The binder covers a mixed surface on a PepSY domain-containing protein from Deinococcus, where nonpolar side chains from a helix, strands and loops lie beside arginines and exposed backbone. All structures and binding effects described here are model predictions, not experimental findings.

Target sequence: MRTLLLALLLTVPLSVASAQGGRPPRPPPPPQTELAGFAEAAGYLVRARAIAAALSPGVPETQKTPGGPRLAVPLLYAGQPVARVFVDETGHLVPRGQEGFLATGKGLKAGAQATLKAQVSALTVSNLARVMGPQIHCYLLLNAQVVTELRFDRKTGALLEDRGPPGKDDQKGPGPGKP

The starting binder, a helical 77-residue minibinder and the initial lead: MTKEEKNEVRQEILRDFGEEYIEVSKGAKKNPYNYKELYELHKKQFKNMGKEFEKNGTPEQKEVFAEVVEEVKKEIQ

The predicted pose of the binder on its target:
Amino acid sequence: MRTLLLALLLTVPLSVASAQGGRPPRPPPPPQTELAGFAEAAGYLVRARAIAAALSPGVPETQKTPGGPRLAVPLLYAGQPVARVFVDETGHLVPRGQEGFLATGKGLKAGAQATLKAQVSALTVSNLARVMGPQIHCYLLLNAQVVTELRFDRKTGALLEDRGPPGKDDQKGPGPGKP
Amino acid sequence: MTKEEKNEVRQEILRDFGEEYIEVSKGAKKNPYNYKELYELHKKQFKNMGKEFEKNGTPEQKEVFAEVVEEVKKEIQ
């Protein structure tokens, strides 16, 4: 009678980031890009809608991007930065993938602050949630277009901060920044 | 299912899933680049919903979902 040797044929793959050579490699792709299950998504979406309704724009910041310096605006929940958006020079939020409209100066034009506040107040939450490794992502929309995301720790349910691109802290999520 | 129960299921599917999918799909026809990511995710969500109804749905629930799918397809075209 033959013994089945099954245990050693199934190993958990470890993600290995190769940093050999003189240049840092691209980060590995996220381990998971699937939708959250319907019941799990429903709970996060209710919370995301409540958070989105309470967002306010923070102080605009110049952010380095591959296309040059751009104006970014942190979105604040209870005083904490939890998302970031890009804007045009008049304070309109720029949807993901529209880099040609991004403001290139240090600040907004006169009157743009009121537009920015109105745009942030008009944000809605998509009816789907995405699993991104240890995180749940809920999309923030303007006119059915993605402008940014809210991120949650999937295990604890905690709303995650968004500190923007790398700097002294180097504790950033995904997004444009130093490789 | 009663007539009212069928209509409630239809409206729930349309409200919670179908309406955004229709809007994003219409947007993608006009501006494919701006809507592509969200459009592809909505296609997947609706496919997953169909799998849930196939696995766990009563015959009447499957019929209502099939009607919703046809309505959504017509609205997108």
């Amino acid at each position: 009678m033959r013994t089945l040797l099954l245990a050693l044929l199934l190993t958990v793959p470890l993600s290995v980031a190769s940093a050999q050579g003189g240049r840092p490699p691209r980060p590995p792709p996220p381990p998971q890009t699937e939708l959250a299950g319907f019941a799990e998504a429903a709970g996060y979406l209710v919370r995301a809608r409540a958070i989105a309704a309470a967002l306010s724009p923070g102080v605009p910041e110049t952010q380095k991007t591959p296309g040059g310096p751009r104006l970014a605006v942190p979105l604040l929940y209870a005083g904490q930065p939890v998302a970031r958006v890009f804007v045009d020079e008049t304070g309109h939020l720029v949807p993901r993938g529209q880099e040609g409209f991004l403001a290139t100066g240090k600040g907004l034009k006169a009157g743009a602050q009121a537009t920015l506040k109105a745009q942030v107040s008009a944000l809605t939450v998509s009816n789907l949630a995405r699993v991104m490794g240890p995180q749940i992502h809920c999309y923030l929309l303007l006119n059915a277009q993605v402008v940014t995301e809210l991120r949650f720790d999937r295990k604890t349910g905690a709303l995650l901060e968004d500190r923007g691109p790398p700097g002294k802290d180097d504790q950033k999520g995904p997004g444009p920044g130093k490789p | 299912m009663t007539k009212e129960e069928k209509n409630e299921v239809r409206q729930e599917i349309l409200r919670d899933f179908g309406e955004e999918y229709i809007e994003v799909s219409k947007g993608a026809k006009k501006n494919p680049y701006n809507y592509k990511e969200l459009y592809e995710l909505h296609k997947k969500q609706f496919k997953n919903m169909g799998k849930e109804f196939e696995k766990n749905g009563t015959p009447e629930q499957k019929e209502v979902f099939a009607e919703v799918v046809e309505e959504v397809k017509k609205e997108i075209q």

## Variant 1

Mutating binder lysine 44 to leucine and methionine 49 to tyrosine has a negative predicted effect. Both sit in helix 2. Leucine keeps contact with target Leu35 and adds Thr33, but gives up the salt bridge to Glu34, a plausible cost. Tyrosine meets target Phe38 as methionine did.

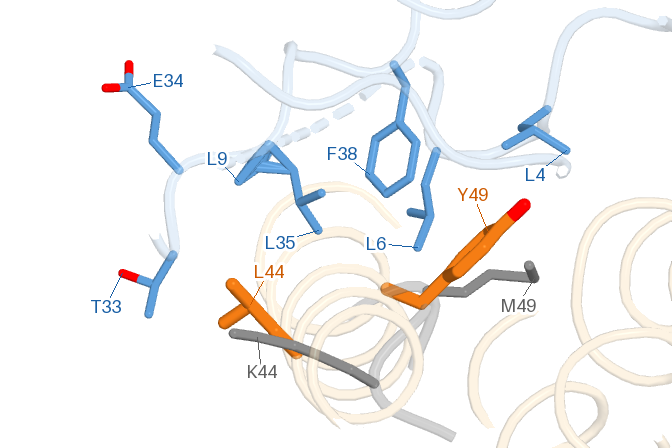
Lysine 44 to leucine and methionine 49 to tyrosine near target Glu34, Leu35 and Phe38, with old side chains gray, new ones orange and target residues blue. Here and below, any dashes link polar atoms that lie close in one sampled model; a bond that most other predictions lack is treated as absent in the text.

## Variant 2

With glutamate 23 to asparagine and histidine 42 to tyrosine, the binder comes out far behind in the prediction. It cannot be placed reliably. In the lead, Glu23 on helix 1 rests against target Ala144, and His42 against Leu128, where tyrosine may be too bulky.

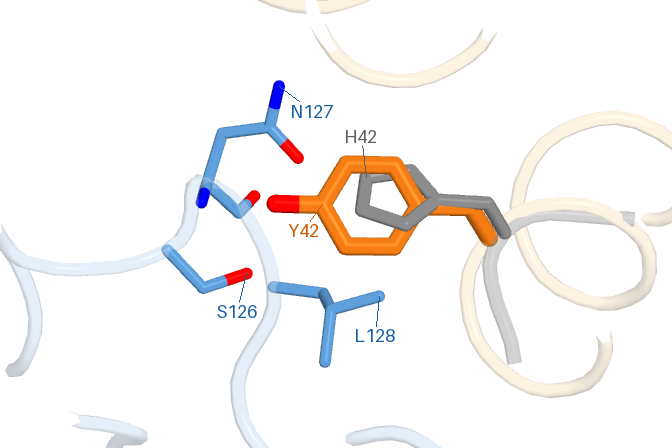
Histidine 42 to tyrosine, overlaid on the lead's pose near target Asn127 and Leu128.

## Variant 3

The predicted effect of glutamate 20 to asparagine and tyrosine 35 to serine is strongly negative. No dependable pose emerges. Binder Glu20 hydrogen-bonds to target Ser126 and the Asn127 backbone, while Tyr35 covers target Ala144 and Gln145. The shorter replacements probably cannot reach as far.

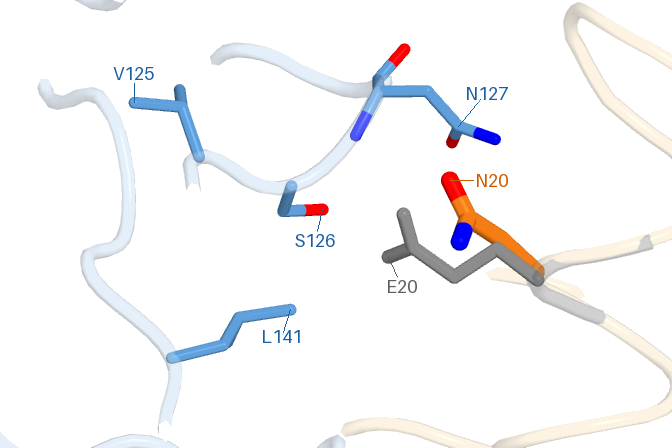
Glutamate 20 to asparagine, overlaid on the lead's pose near target Ser126 and Asn127.

## Variant 4

Glutamate 23 to methionine, leucine 38 to alanine and histidine 42 to serine leave the binder far behind in the prediction. Its placement is again uncertain. Binder Leu38 normally fills a nonpolar patch of target Leu128, Leu141 and Val146, with His42 alongside. Shrinking both likely leaves it uncovered, though the mutation facing target Ala144 may also matter.

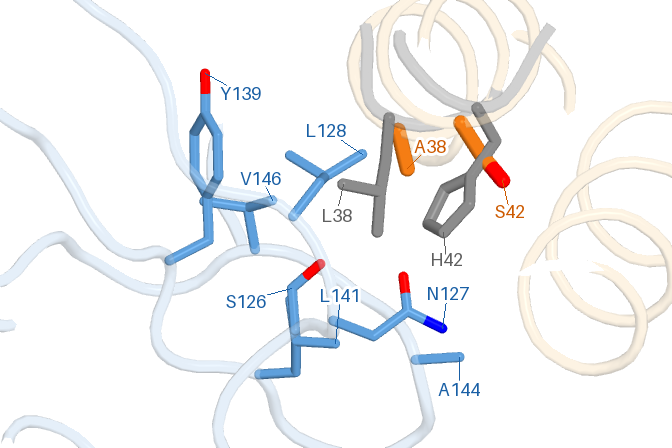
Leucine 38 to alanine and histidine 42 to serine, overlaid on the lead's pose near target Leu128, Leu141 and Val146.

## Variant 5

Combining valine 9 to leucine, aspartate 16 to alanine and asparagine 34 to proline has a positive predicted effect. Leucine extends from helix 1 to target Leu5 and Leu6, where valine had no stable contact. Alanine keeps the hydrogen bond to target Asn127, which uses the binder's backbone. Proline adds target Gln145 to the Gln98 contact and may steady the start of helix 2. All three pass into the current lead, their separate contributions unknown.

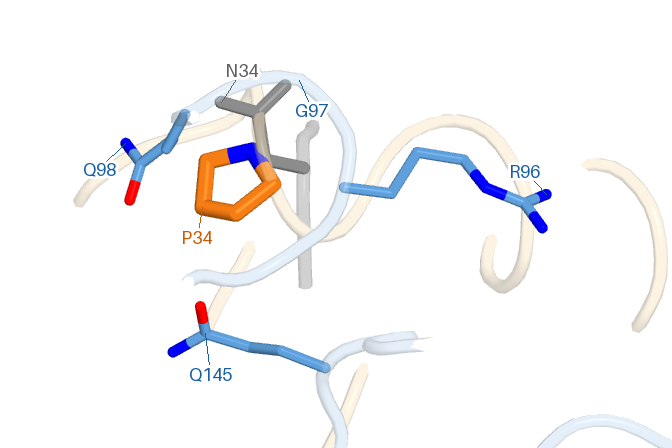
Asparagine 34 to proline beside target Gln98 and Gln145.

## Variant 6

The binder comes out ahead in the prediction with tyrosine 33 to lysine and methionine 49 to tyrosine. Lysine only grazes target Gly97, which the old ring lay against. Tyr49 retains methionine's contacts with target Leu10 and Phe38, and binder Tyr35 gains a hydrogen bond to the target's Asn143 backbone. Both mutations are kept. Tyr49 is tolerated here, casting more suspicion on Leu44 in variant 1.

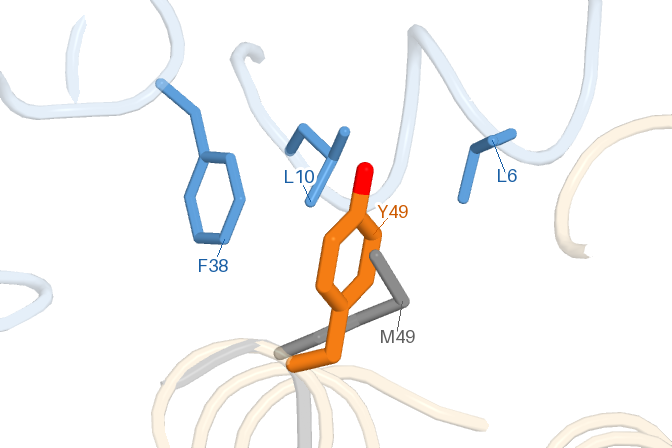
Methionine 49 to tyrosine beside target Leu10 and Phe38.

## Variant 7

Isoleucine 13 to leucine, phenylalanine 46 to leucine and asparagine 48 to glutamine have a large negative predicted effect. The binder shifts, and position 13 moves from target Leu6 to Phe38. Glutamine leaves Phe38 to hydrogen-bond with the target backbone at Leu35 and Ala36. Position 46 has no lasting target contact either way, so losing its ring may disturb the binder's own packing.

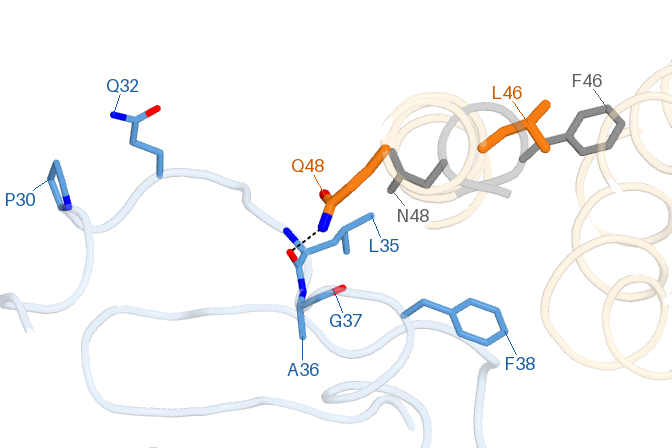
Asparagine 48 to glutamine and phenylalanine 46 to leucine, with target Leu35, Ala36 and Phe38.

## Variant 8

Changing proline 34 to lysine, tyrosine 35 to histidine and glutamate 37 to tyrosine puts the binder far behind in the prediction. The pose moves, and lysine keeps only target Gln145. Histidine loses the hydrogen bonds to target Asn143 and Gln145. Tyr37 touches target Val146 but forfeits salt bridges to Arg96 and Arg130 and a hydrogen bond to Tyr139, probably a poor trade.

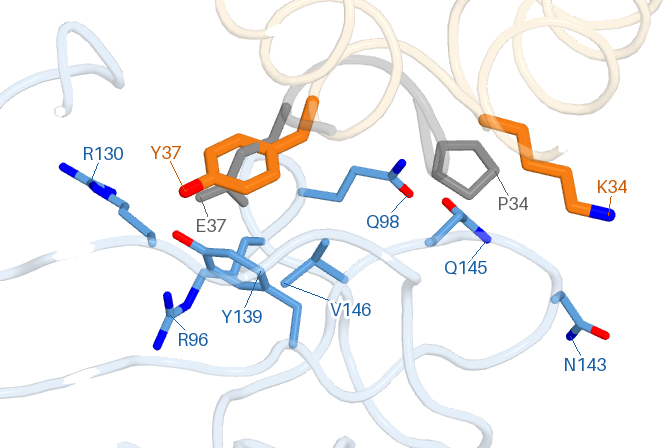
Glutamate 37 to tyrosine and proline 34 to lysine near target Arg96, Arg130, Tyr139 and Gln145.

## Variant 9

For glutamate 37 to leucine with asparagine 56 to phenylalanine, the predicted effect is strongly negative. The binder shifts. Leucine still touches target Tyr139 and removes a like-charge approach to Glu149, but cannot pair with the arginines, again suggesting that this site favors an acid. Phenylalanine also loses asparagine's hydrogen bond to the target's Leu9 backbone.

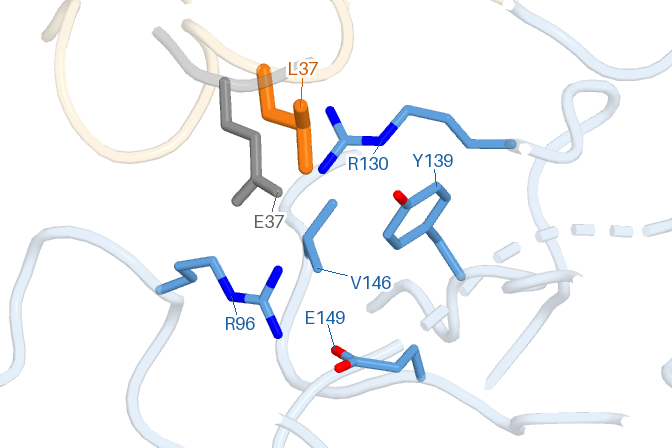
Glutamate 37 to leucine among target Arg96, Arg130, Tyr139 and Glu149.

## Variant 10

Lysine 44 to leucine, asparagine 48 to glutamine and asparagine 56 to aspartate come out far behind in the prediction. Lysine only brushes target Gln32 and Leu35 in the current lead, whereas leucine settles against Thr33 and Leu35. Glutamine trades target Phe38 for a backbone hydrogen bond at Leu35. Aspartate, lacking asparagine's hydrogen-donating amide, loses hold of target Leu9.

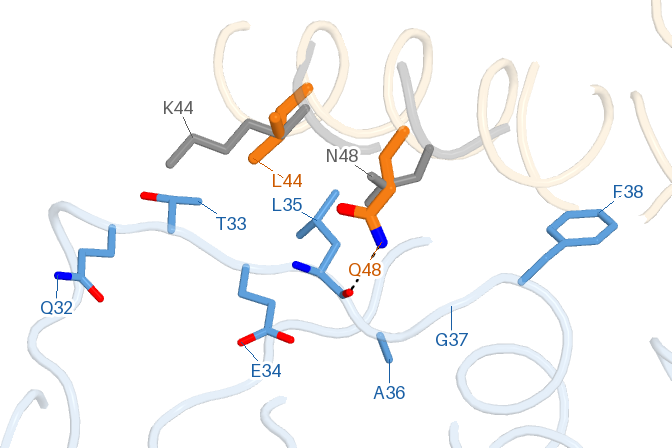
Asparagine 48 to glutamine and lysine 44 to leucine near target Thr33, Leu35 and Phe38.

## Variant 11

A large negative predicted effect follows glutamine 45 to leucine, asparagine 48 to glutamine and lysine 51 to valine. The pose becomes unreliable. Binder Gln45 lies among target Leu35, Phe38 and Leu128, and Asn48 against Phe38, while Lys51 has no consistent contact. Leucine might seem to suit those neighbors, but it cannot make the backbone hydrogen bond to target Asn127 that Gln45 forms in some designs.

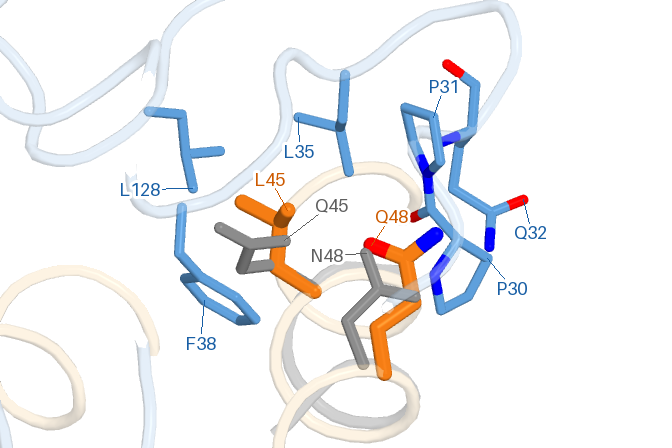
Glutamine 45 to leucine and asparagine 48 to glutamine, overlaid on the lead's pose near target Leu35, Phe38 and Leu128.

## Variant 12

Lysine 44 to leucine with asparagine 48 to glutamine comes out behind in the prediction. Both meet target Leu35 as in variant 10, while binder Leu9 and Ile13 lose target Leu6. The setback is smaller than in variant 10, which differs only by Asp56, so that aspartate appears harmful in this setting.

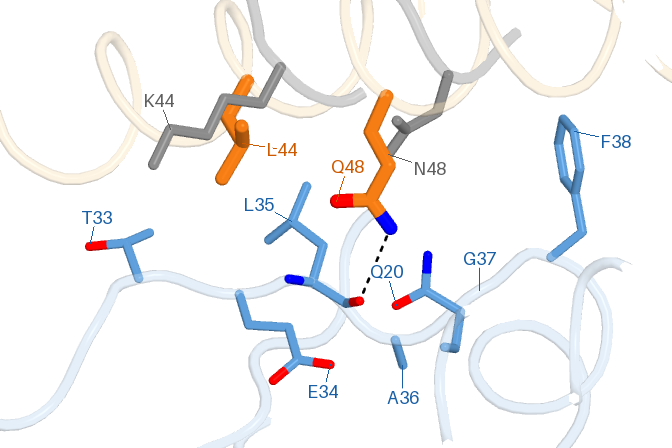
Asparagine 48 to glutamine and lysine 44 to leucine beside target Thr33, Leu35 and Ala36.

## Variant 13

The prediction puts the binder far behind with glutamate 8 to lysine, phenylalanine 53 to leucine and glutamine 61 to leucine. In the current lead, Glu8 skims target Met1 and Arg2, Phe53 touches target Leu6 and Leu9, and Gln61 on helix 3 also meets Leu9. The pose shifts and no replacement holds a contact, suggesting a lost grip on the target's N-terminal segment.

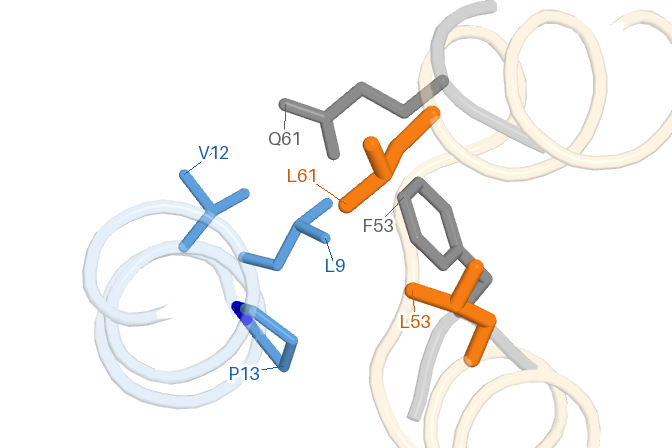
Phenylalanine 53 to leucine and glutamine 61 to leucine near target Leu9, with the old binder overlaid on the new pose.

## Variant 14

With arginine 10 to glutamate, leucine 14 to methionine and asparagine 48 to glutamine, the predicted effect is positive. The pose changes, and positions 10 and 14, previously without stable contacts, both meet target Phe38. Glutamine hydrogen-bonds to the target's Leu35 backbone. Helix 1 exchanges N-terminal contacts for the target's helix: binder Leu9 reaches Val46, Ile13 reaches Ala42, and Glu12 forms a salt bridge with Arg49.

All three mutations enter the current lead. Since Gln48 also appears in variants that fell behind, the helix 1 pair may be what makes the difference.

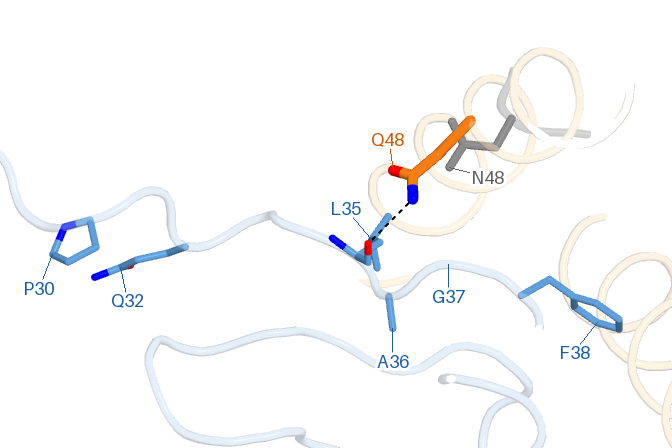
Asparagine 48 to glutamine near target Leu35, Ala36 and Phe38.

## Variant 15

Glutamate 10 to arginine, phenylalanine 17 to leucine and tyrosine 49 to phenylalanine have a strongly negative predicted effect. Arginine loses target Phe38 and leucine loses Asn127, while binder Phe49 stays on Phe38. The pose shifts, and the new contacts with target Ala42, Val46 and Arg49 disappear. The helix 1 mutations are therefore the likelier causes, though neither is isolated.

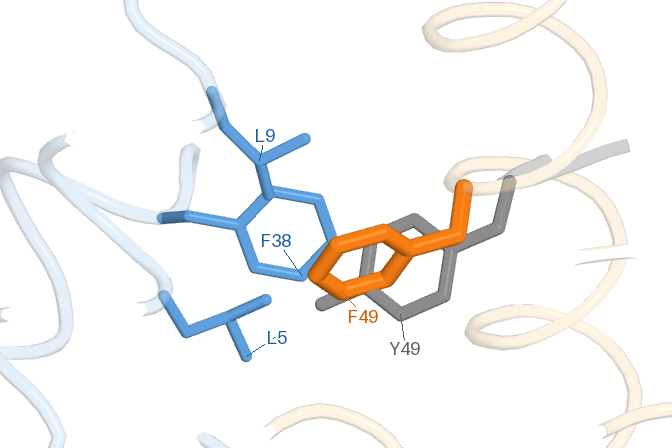
Tyrosine 49 to phenylalanine near target Phe38, with the old binder overlaid on the new pose.

## Variant 16

With glutamate 23 to aspartate and glutamine 48 to lysine, the binder falls far behind in the prediction. No trustworthy pose results. The shorter aspartate may miss target Ala144, and lysine may not reproduce glutamine's hydrogen bond to the target's Leu35 backbone.

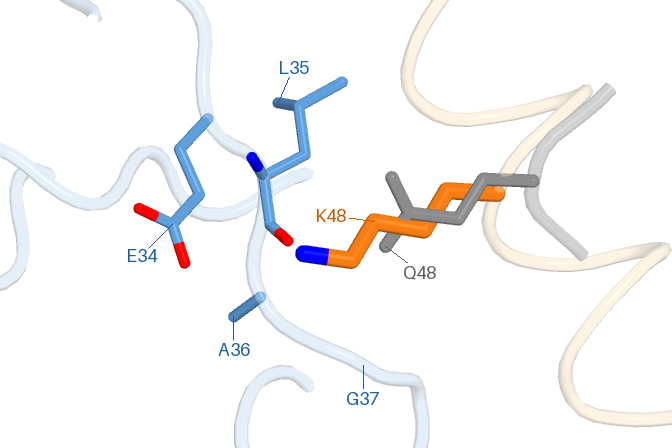
Glutamine 48 to lysine, overlaid on the lead's pose near target Glu34 and Leu35.

## The final design

Variant 14 is the best overall, far ahead of the start in the prediction and with a confidently modelled interface. It carries the mutations of variants 5, 6 and 14.

Final sequence: MTKEEKNELEQEIMRAFGEEYIEVSKGAKKNPKPYKELYELHKKQFKQYGKEFEKNGTPEQKEVFAEVVEEVKKEIQ

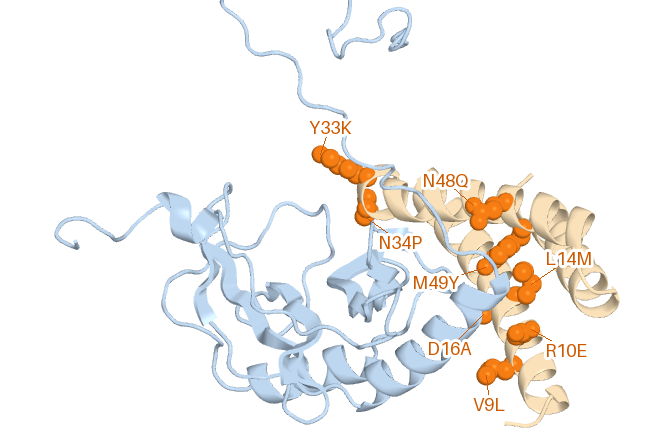
The final complex, with the target pale blue, the binder pale orange and side chains that differ from the start as orange spheres.

## What the target wants

The predictions favor surrounding target Phe38, here with binder Glu10, Met14, Tyr49, Glu52 and Phe53, and covering its helix with aliphatic residues at binder positions 9 and 13. Binder Leu38, Leu41 and His42 supply medium-sized side chains for the patch formed by target Leu128, Tyr139, Leu141 and Val146, while binder Pro34 and Tyr35 meet target Gln145.

Around this packing, they favor acids at binder positions 37 and 12, facing target Arg130 and Arg49, and a long hydrogen-bonding side chain at 20 for target Ser126 and Asn127. Binder Lys44, Gln45 and Gln48 line the target's Thr33 to Leu35 loop with long polar side chains.

The predictions argue against removing the charge at binder position 37, putting leucine at 44 or 45, replacing Glu23, or shrinking residues 17, 20, 35, 38 and 53. Every variant changed several positions, so these preferences remain inferences from combinations.